Mutational analysis of a minibinder against a flavin reductase

The target was a flavin reductase family protein from Actinomycetota.

Target sequence: MDVTELGGFAAGGRPVGPGGRQTDEQDDLQRRSAPTIDTARYREVLGHFATGVAVVTTADDDGPAGFTCQAFNALSLEPALVVFAPSRMSLTWPRIETTRVFCGNILSESQEALGRVFATKSDRKFEGVGWRPGTTGSPILHDALAWVECRLEVAHDGGDHLVAIGRVLDMGVGKGHPLVFYRGGFGRFEA

Starting binder sequence: SIIFSFSSSSFSIKDLLRDLEGLQKEAKDASPAEISKAVRDYFEYIIKTNPDFKLIAYLKRLLDFLKDKSDEQVADILFSEI

The predicted pose of the binder on its target:
Amino acid sequence: MDVTELGGFAAGGRPVGPGGRQTDEQDDLQRRSAPTIDTARYREVLGHFATGVAVVTTADDDGPAGFTCQAFNALSLEPALVVFAPSRMSLTWPRIETTRVFCGNILSESQEALGRVFATKSDRKFEGVGWRPGTTGSPILHDALAWVECRLEVAHDGGDHLVAIGRVLDMGVGKGHPLVFYRGGFGRFEA
Amino acid sequence: SIIFSFSSSSFSIKDLLRDLEGLQKEAKDASPAEISKAVRDYFEYIIKTNPDFKLIAYLKRLLDFLKDKSDEQVADILFSEI
């Protein structure tokens, strides 16, 4: 869970054209600097939005790769789209940029340890981890509560993260109950 | 081999992951300024010494993104969890 900045829009030398013309009042609002938000307070407040936990995976010539992501959500029914927010520090993301495919593995409550490992920079994340390649070649993790195989559609700047949109190619469900993330900690859903 | 300190082995994604894991562990007691310097110095070093590394363009983009960030922001990005 890390959305550290709600910033402006500009990416990698890519021009950002002016949107539709705005009134003088809107122009003034656009020029006002946002207040500085304390990162700890930001995390405290936003952590109240409980989420599931996903491990987003891909695979290339260097083998499987993946990272833990709590900002993984449904986006659209038609076309069927998902959205997730990889950190700019992610070393999995540039491999997804190249492969153009990924799997969102929604974790079950029994997979807290796996969720913690995939949140690290370890080069041994997949040791002892059961998985199979999906139709995209992306790892579908054994015992996942659900999985969604996607083609990468587009990614937009989102400050210190990206906003990545995937088109759903295949999906399925497993058994169990979800791993929950709440106020910086892992938990369970009790029905 | 071990004795070939300037071996033909190229810098790999595994090497980068190991280094970043180590940096995170060392940085948990460090000030934001120390963390920011370590992160920038490390990426600059890798870019300079490993021009053929497969993620080099990505590291350059990341450094460029970080150049106008405060030390606290850089530290926060390094320690970002999911």

None of these binders was made or assayed, so every structure and every effect on binding is a prediction.

The starting design served as the reference for the first mutant, Lys54Asn. Lys54, in a binder loop, formed a salt bridge with the target's Asp62. The mutant was predicted to bind far worse and was discarded. No reliable bound arrangement emerged, so its contacts could not be read. Asparagine is shorter than lysine and uncharged, and the lost ion pair was a plausible cause.

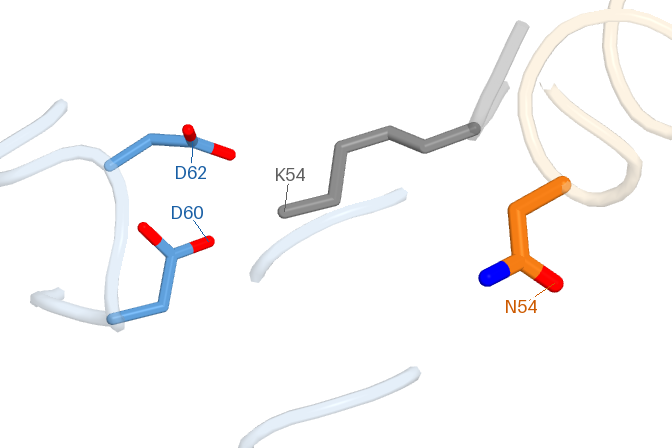
Lys54Asn laid onto the reference pose near target Asp60 and Asp62, with the old side chain in gray, the new one in orange and target residues in blue. In every panel, a dashed line is a polar contact in that particular model; only those that persist from model to model count as bonds in the text.

Lys54Glu reversed the charge of the same salt-bridging lysine. The predicted effect was strongly negative, again without a trustworthy model of the complex, and lysine stayed. A carboxylate would be expected to repel the target's Asp62. Since neutral asparagine had also fared badly, however, the simplest inference was that the starting design depended on a positive charge here.

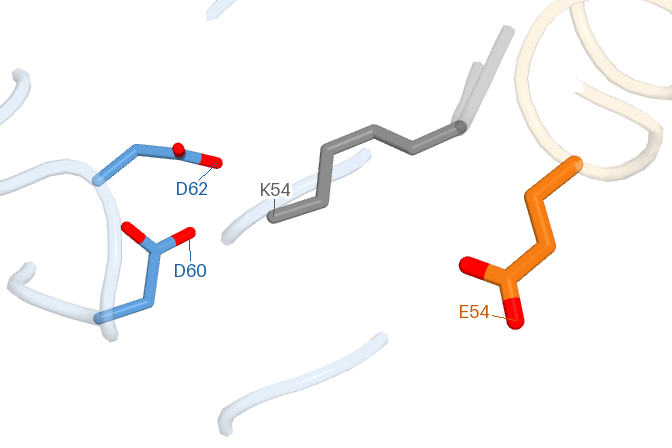
Lys54Glu laid onto the reference pose, with target Asp60 and Asp62.

The next mutant combined Tyr58Phe and Ser70Thr. Tyr58, in binder helix 3, hydrogen-bonded to the backbone of target Arg88 and Ser90 and rested against Trp93 and Pro94, whereas Ser70, in a loop, had no lasting contact with the target. The pair was favored by the calculation and became the reference. Phe58 gave up the hydrogen bonds and lay against the target's Leu91 and Pro94, while Thr70 remained out of contact. A ring without a hydroxyl may have suited this nonpolar patch, but neither mutation was examined alone.

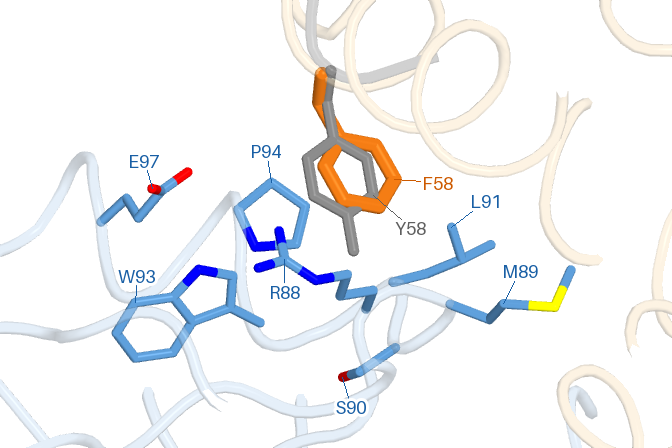
Tyr58Phe among target Arg88, Ser90, Leu91, Trp93 and Pro94.

Leu55His altered a binder loop residue that leaned on Pro94, in a target helix. This mutant was predicted to bind better and was carried forward. His55 kept the contact, added one with target Arg95 and formed a hydrogen bond to the Pro94 backbone. The binder also shifted, and its Ile77 lost touch with target Asp160. Histidine offers both a flat packing surface and polar nitrogens, which probably let it use the exposed backbone as leucine could not.

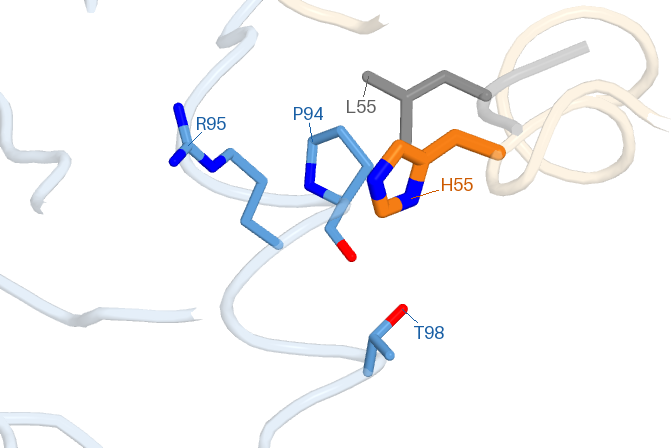
Leu55His beside target Pro94, Arg95 and Thr98.

Glu81Asp shortened a side chain in the binder's C-terminal tail that only grazed the target's Met1, Val3 and Glu5. It was predicted to be neutral, and the reference stood. Asp81 brushed target Ala119 instead, so one marginal contact had apparently been exchanged for another.

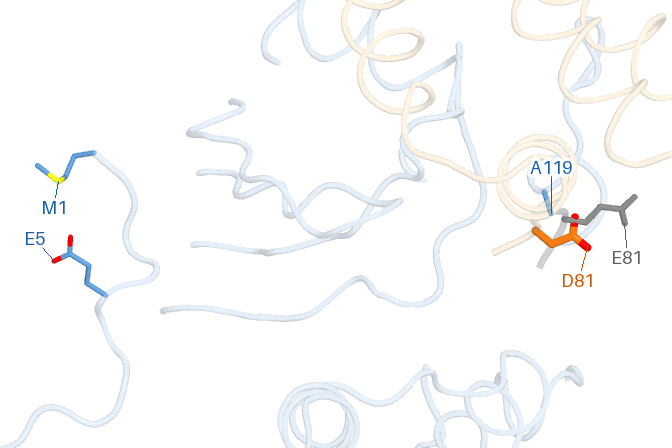
Glu81Asp, with target Met1, Glu5 and Ala119.

Ile82Phe changed the binder's terminal residue, which in the reference lay against target Val3 and Glu5 and made a backbone hydrogen bond to Glu5. Predicted binding was essentially unchanged, and isoleucine was retained. Phe82 settled elsewhere, among the target's Thr68, Gln70, Ala119, Phe181 and Phe186. This aromatic neighborhood looked suitable, but the new packing may only have compensated for the interactions left behind.

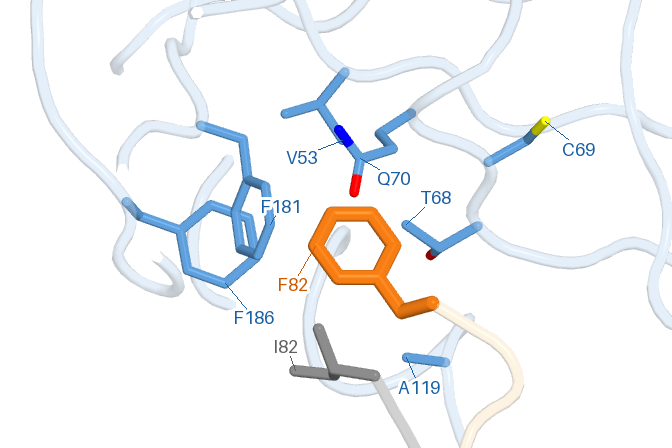
Ile82Phe near target Thr68, Gln70, Ala119, Phe181 and Phe186.

In binder helix 1, Leu20Met replaced a residue in contact with Leu91 of a target loop. The calculation favored the mutant, which became the new reference. Met20 still met Leu91. Elsewhere, binder Glu21 reached target Ser122 and binder Ile77 regained target Asp160, while binder Phe58 drew away from Leu91. The flexible, unbranched methionine may have allowed the helices to seat more comfortably, since it found no new partner itself.

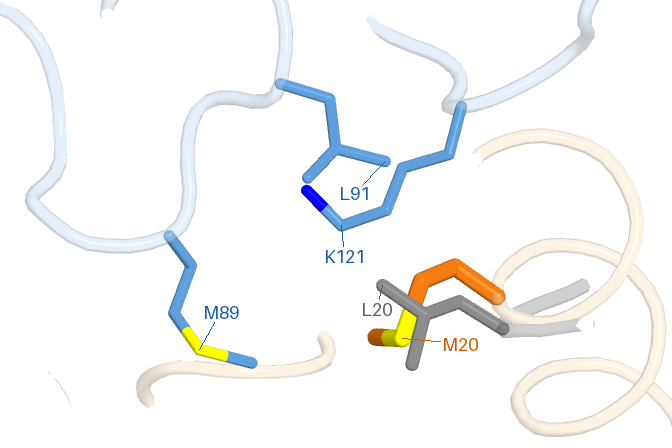
Leu20Met, with target Met89, Leu91 and Lys121.

Glu81Ser removed the charge from the tail glutamate, which now lightly touched target Thr68. The predicted effect was negligible, and the mutation was dropped. Ser81 made only a glancing contact with target Arg43, suggesting that the charge at this position mattered little.

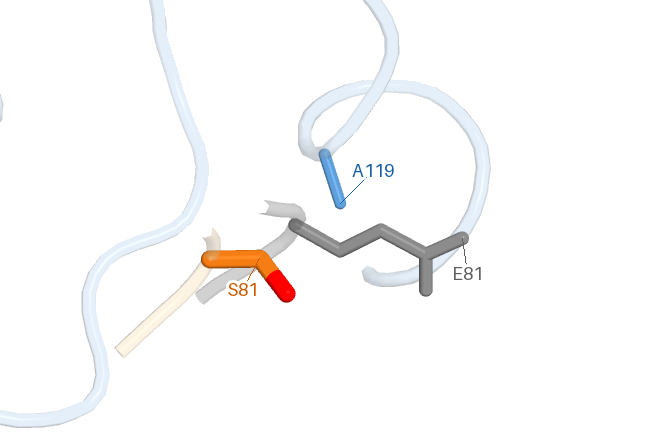
Glu81Ser, with target Ala119.

Arg18Gln and Glu21Asp were introduced together in helix 1. Arg18 formed a salt bridge with the target's Asp123, while Glu21 lay against target Ser122 with its negative charge close to that same aspartate. The double mutant was predicted to bind about as well as the reference, which was kept. Gln18 hardly reached Asp123, and Asp21 preserved both the Ser122 contact and the like-charge approach. The salt bridge seemed dispensable, although opposing effects of the two mutations could not be excluded.

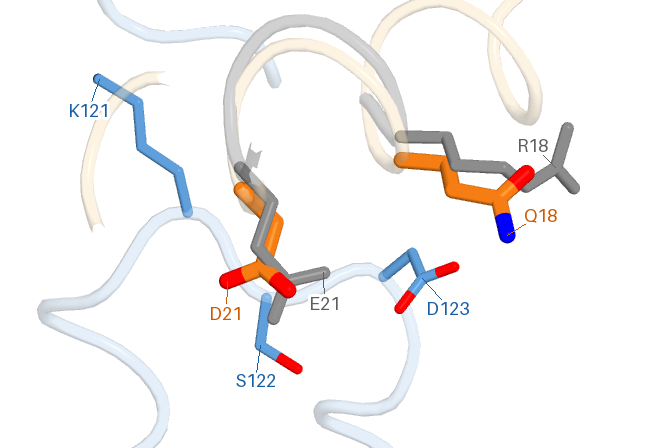
Arg18Gln and Glu21Asp facing target Lys121, Ser122 and Asp123.

Arg18Lys changed the partner of target Asp123 on its own, conserving the positive charge. It was neither favored nor disfavored by the calculation, so arginine remained. Lys18 made only slight contact with the aspartate, and the salt bridge was gone. This supported the view that the ion pair contributed little, as is common where water competes for charged groups.

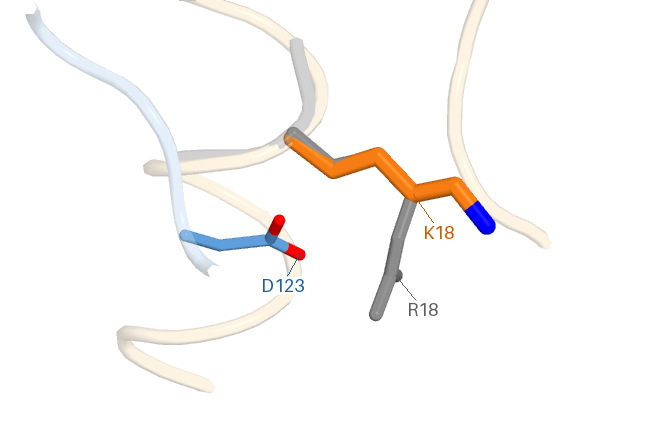
Arg18Lys opposite target Asp123.

Ile77Met changed a residue of binder helix 4 that sat against target Met89 and Asp160. The mutation was predicted to be beneficial and was adopted. Met77 retained both partners, and binder Leu66 now also closed onto Met89. Exchanging a β-branched side chain for a longer, more pliable one may have let the binder's nonpolar residues gather more snugly around the target's methionine.

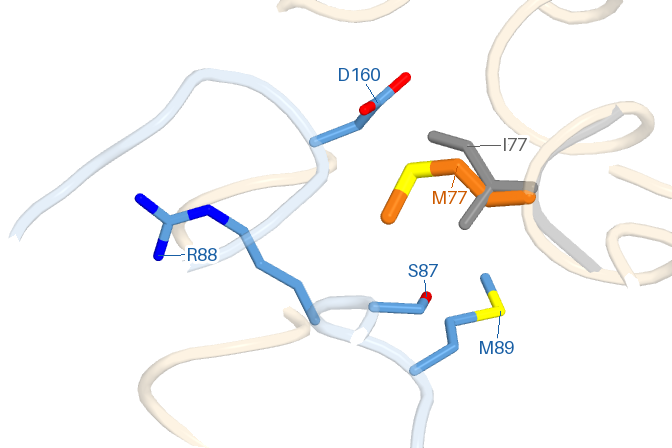
Ile77Met near target Ser87, Arg88, Met89 and Asp160.

Phe65Tyr added a hydroxyl to a helix 3 ring that lay across the target's Arg88, Gly159 and Asp160. No appreciable change in binding was predicted, and the reference kept phenylalanine. Tyr65 preserved the packing and hydrogen-bonded to the backbone of Gly159 and Asp160. Those bonds may have done no more than repay the cost of stripping water from the polar groups.

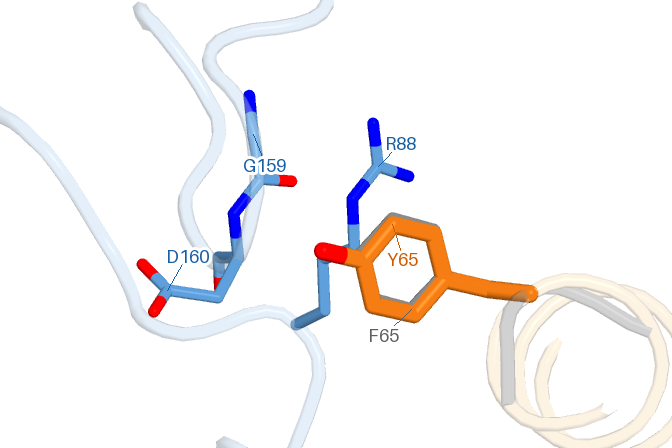
Phe65Tyr against target Arg88, Gly159 and Asp160.

Glu81Asp was then revisited in the current reference, where Glu81 just skimmed target Ala119. The predicted effect was again neutral, and the mutant was set aside. Asp81 pressed more closely on Ala119 and the binder moved on the target, but this small contact seemed to offer no net advantage.

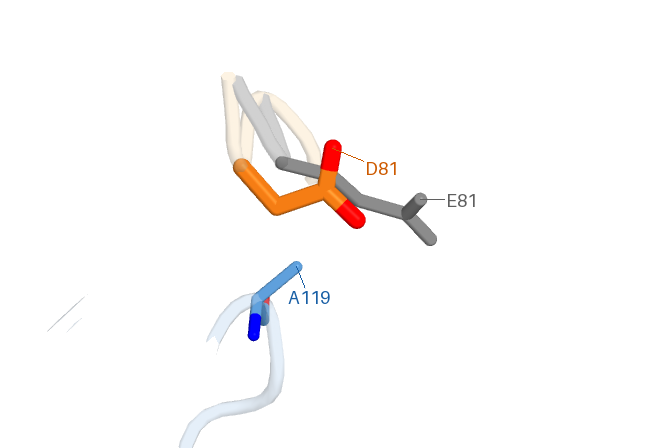
Glu81Asp beside target Ala119.

Lys14Gln neutralized a helix 1 residue at the fringe of target Asp62 and Asp123. The mutant was predicted to bind much like the reference and was not taken further. Gln14 hydrogen-bonded to the Asp62 backbone, and binder Lys54 recovered its salt bridge to Asp62, which had lapsed in the reference. Why these additions brought no predicted gain was unclear, but the bridge appeared less important than the Lys54 mutants had suggested for the starting design.

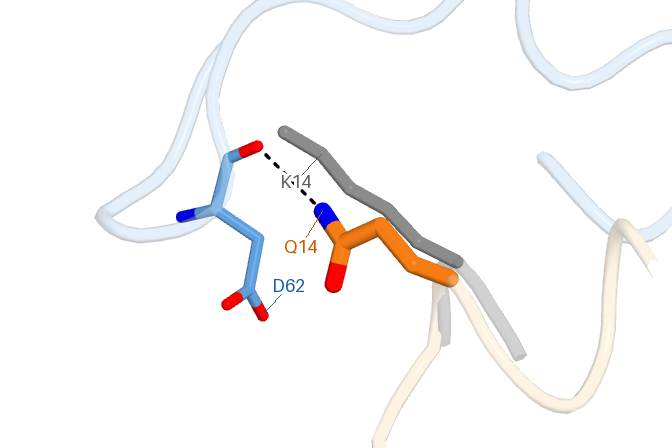
Lys14Gln near target Asp62.

The next mutant paired Leu17Ile with Phe65Tyr. Leu17, in helix 1, contacted target Leu91 and Asp123, and Phe65 still covered target Arg88, Gly159 and Asp160. Together the mutations had a positive predicted effect, and both entered the reference. Ile17 kept the partners of the leucine, and Tyr65 again bonded to the backbone of Gly159 and Asp160. Because Phe65Tyr alone had been neutral in the same background, the gain pointed to Leu17Ile, either by itself or in cooperation with the tyrosine. A better fit of the isomeric side chain was possible, though the contacts did not reveal one.

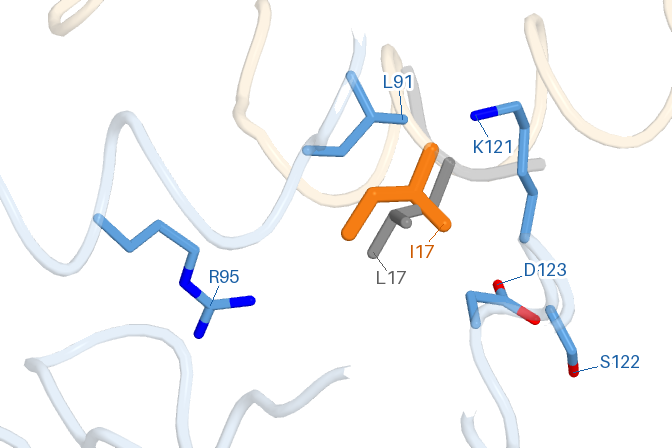
Leu17Ile among target Leu91, Arg95, Lys121, Ser122 and Asp123.

Ser80Asn enlarged a tail residue that scarcely met Arg43, in a target helix. The calculation was indifferent to it, and serine was kept. Asn80 was just as loosely associated with the arginine, so the amide probably found nothing useful to bond with.

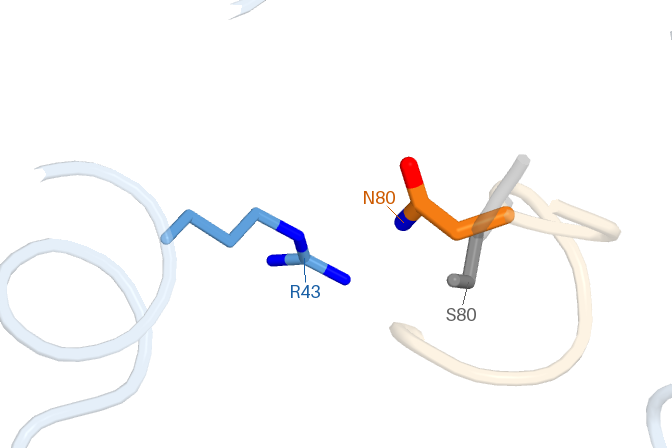
Ser80Asn near target Arg43.

Glu81Asp was examined once more, now that Glu81 rested directly on target Ala119. Predicted binding stayed level, leaving the reference unchanged. Asp81 only brushed the target's Thr68 and Ala119. Tightening this contact earlier and loosening it here had made equally little difference, consistent with a mobile, weakly engaged tail.

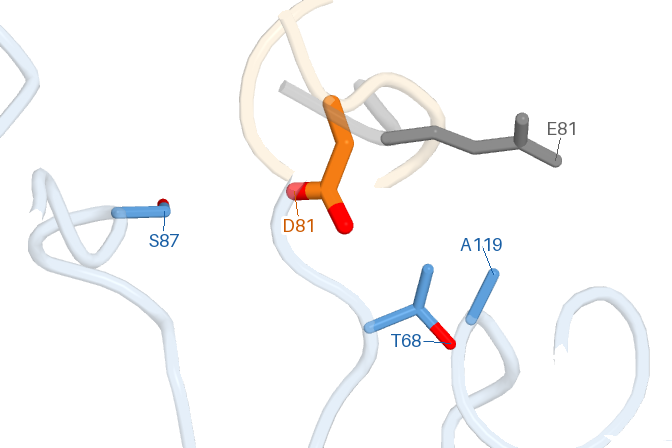
Glu81Asp, with target Thr68, Ser87 and Ala119.

Leu62Met and Leu78Val were made together. Binder Leu62, in helix 3, was seated on target Arg88 and Met89, while Leu78, in helix 4, had only faint contact with target Met89 and Lys121. The pair was predicted to be deleterious and was rejected. Met62 kept its partners and Val78 came to rest on Met89, but binder Phe58 lost contact with target Arg88 and Trp93. Repacking around Met89 may have displaced that ring one helical turn from position 62, although the effect could not be assigned to either mutation.

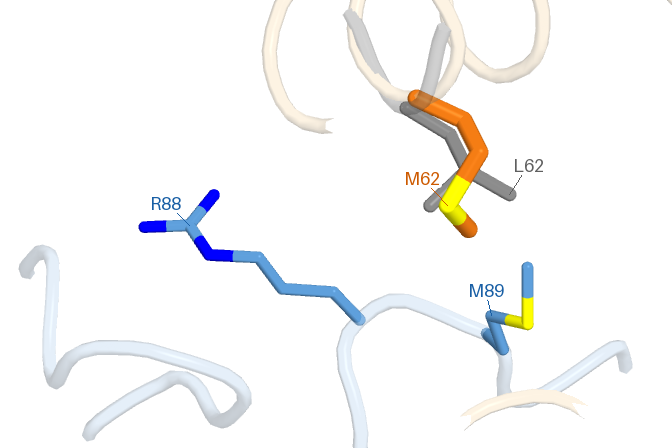
Leu62Met against target Arg88 and Met89.

The best design overall carried Leu17Ile, Leu20Met, Leu55His, Tyr58Phe, Phe65Tyr, Ser70Thr and Ile77Met. It was predicted to bind far better than the starting design, and its interface was modelled with confidence.

Final binder sequence: SIIFSFSSSSFSIKDLIRDMEGLQKEAKDASPAEISKAVRDYFEYIIKTNPDFKHIAFLKRLLDYLKDKTDEQVADMLFSEI

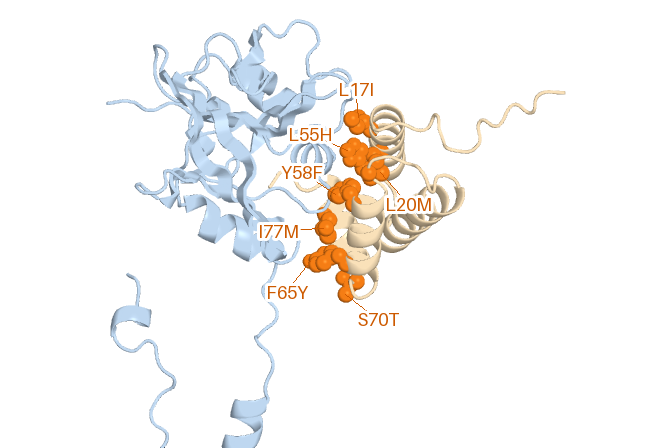
The final complex, with the target in pale blue, the binder in pale orange and side chains that differ from the start as orange spheres.

The predictions favored a binder that enclosed the target's Met89 and Leu91 in nonpolar side chains: Leu16, Ile17 and Met20 on Leu91, and Leu62, Leu66 and Met77 on Met89. Methionine was preferred at binder positions 20 and 77, but that preference could not be assumed elsewhere. The target's Arg88, Trp93 and Pro94 accommodated an aromatic ring at binder position 58, and histidine at 55 combined packing with a hydrogen bond to the Pro94 backbone. At binder position 65, either phenylalanine or tyrosine suited target Arg88, Gly159 and Asp160, with tyrosine present in the best design.

Charged and polar contacts were less dependable guides. Binder Arg61 paired with target Glu97 in both the starting and final designs but was never varied, while the mutations at binder positions 14, 18, 21 and 80 to 82 left predicted binding about the same. The calculations argued against combining Leu62Met with Leu78Val and, most strongly, against replacing binder Lys54 with asparagine or glutamate, although that was examined only in the starting design and the final model lacked its salt bridge.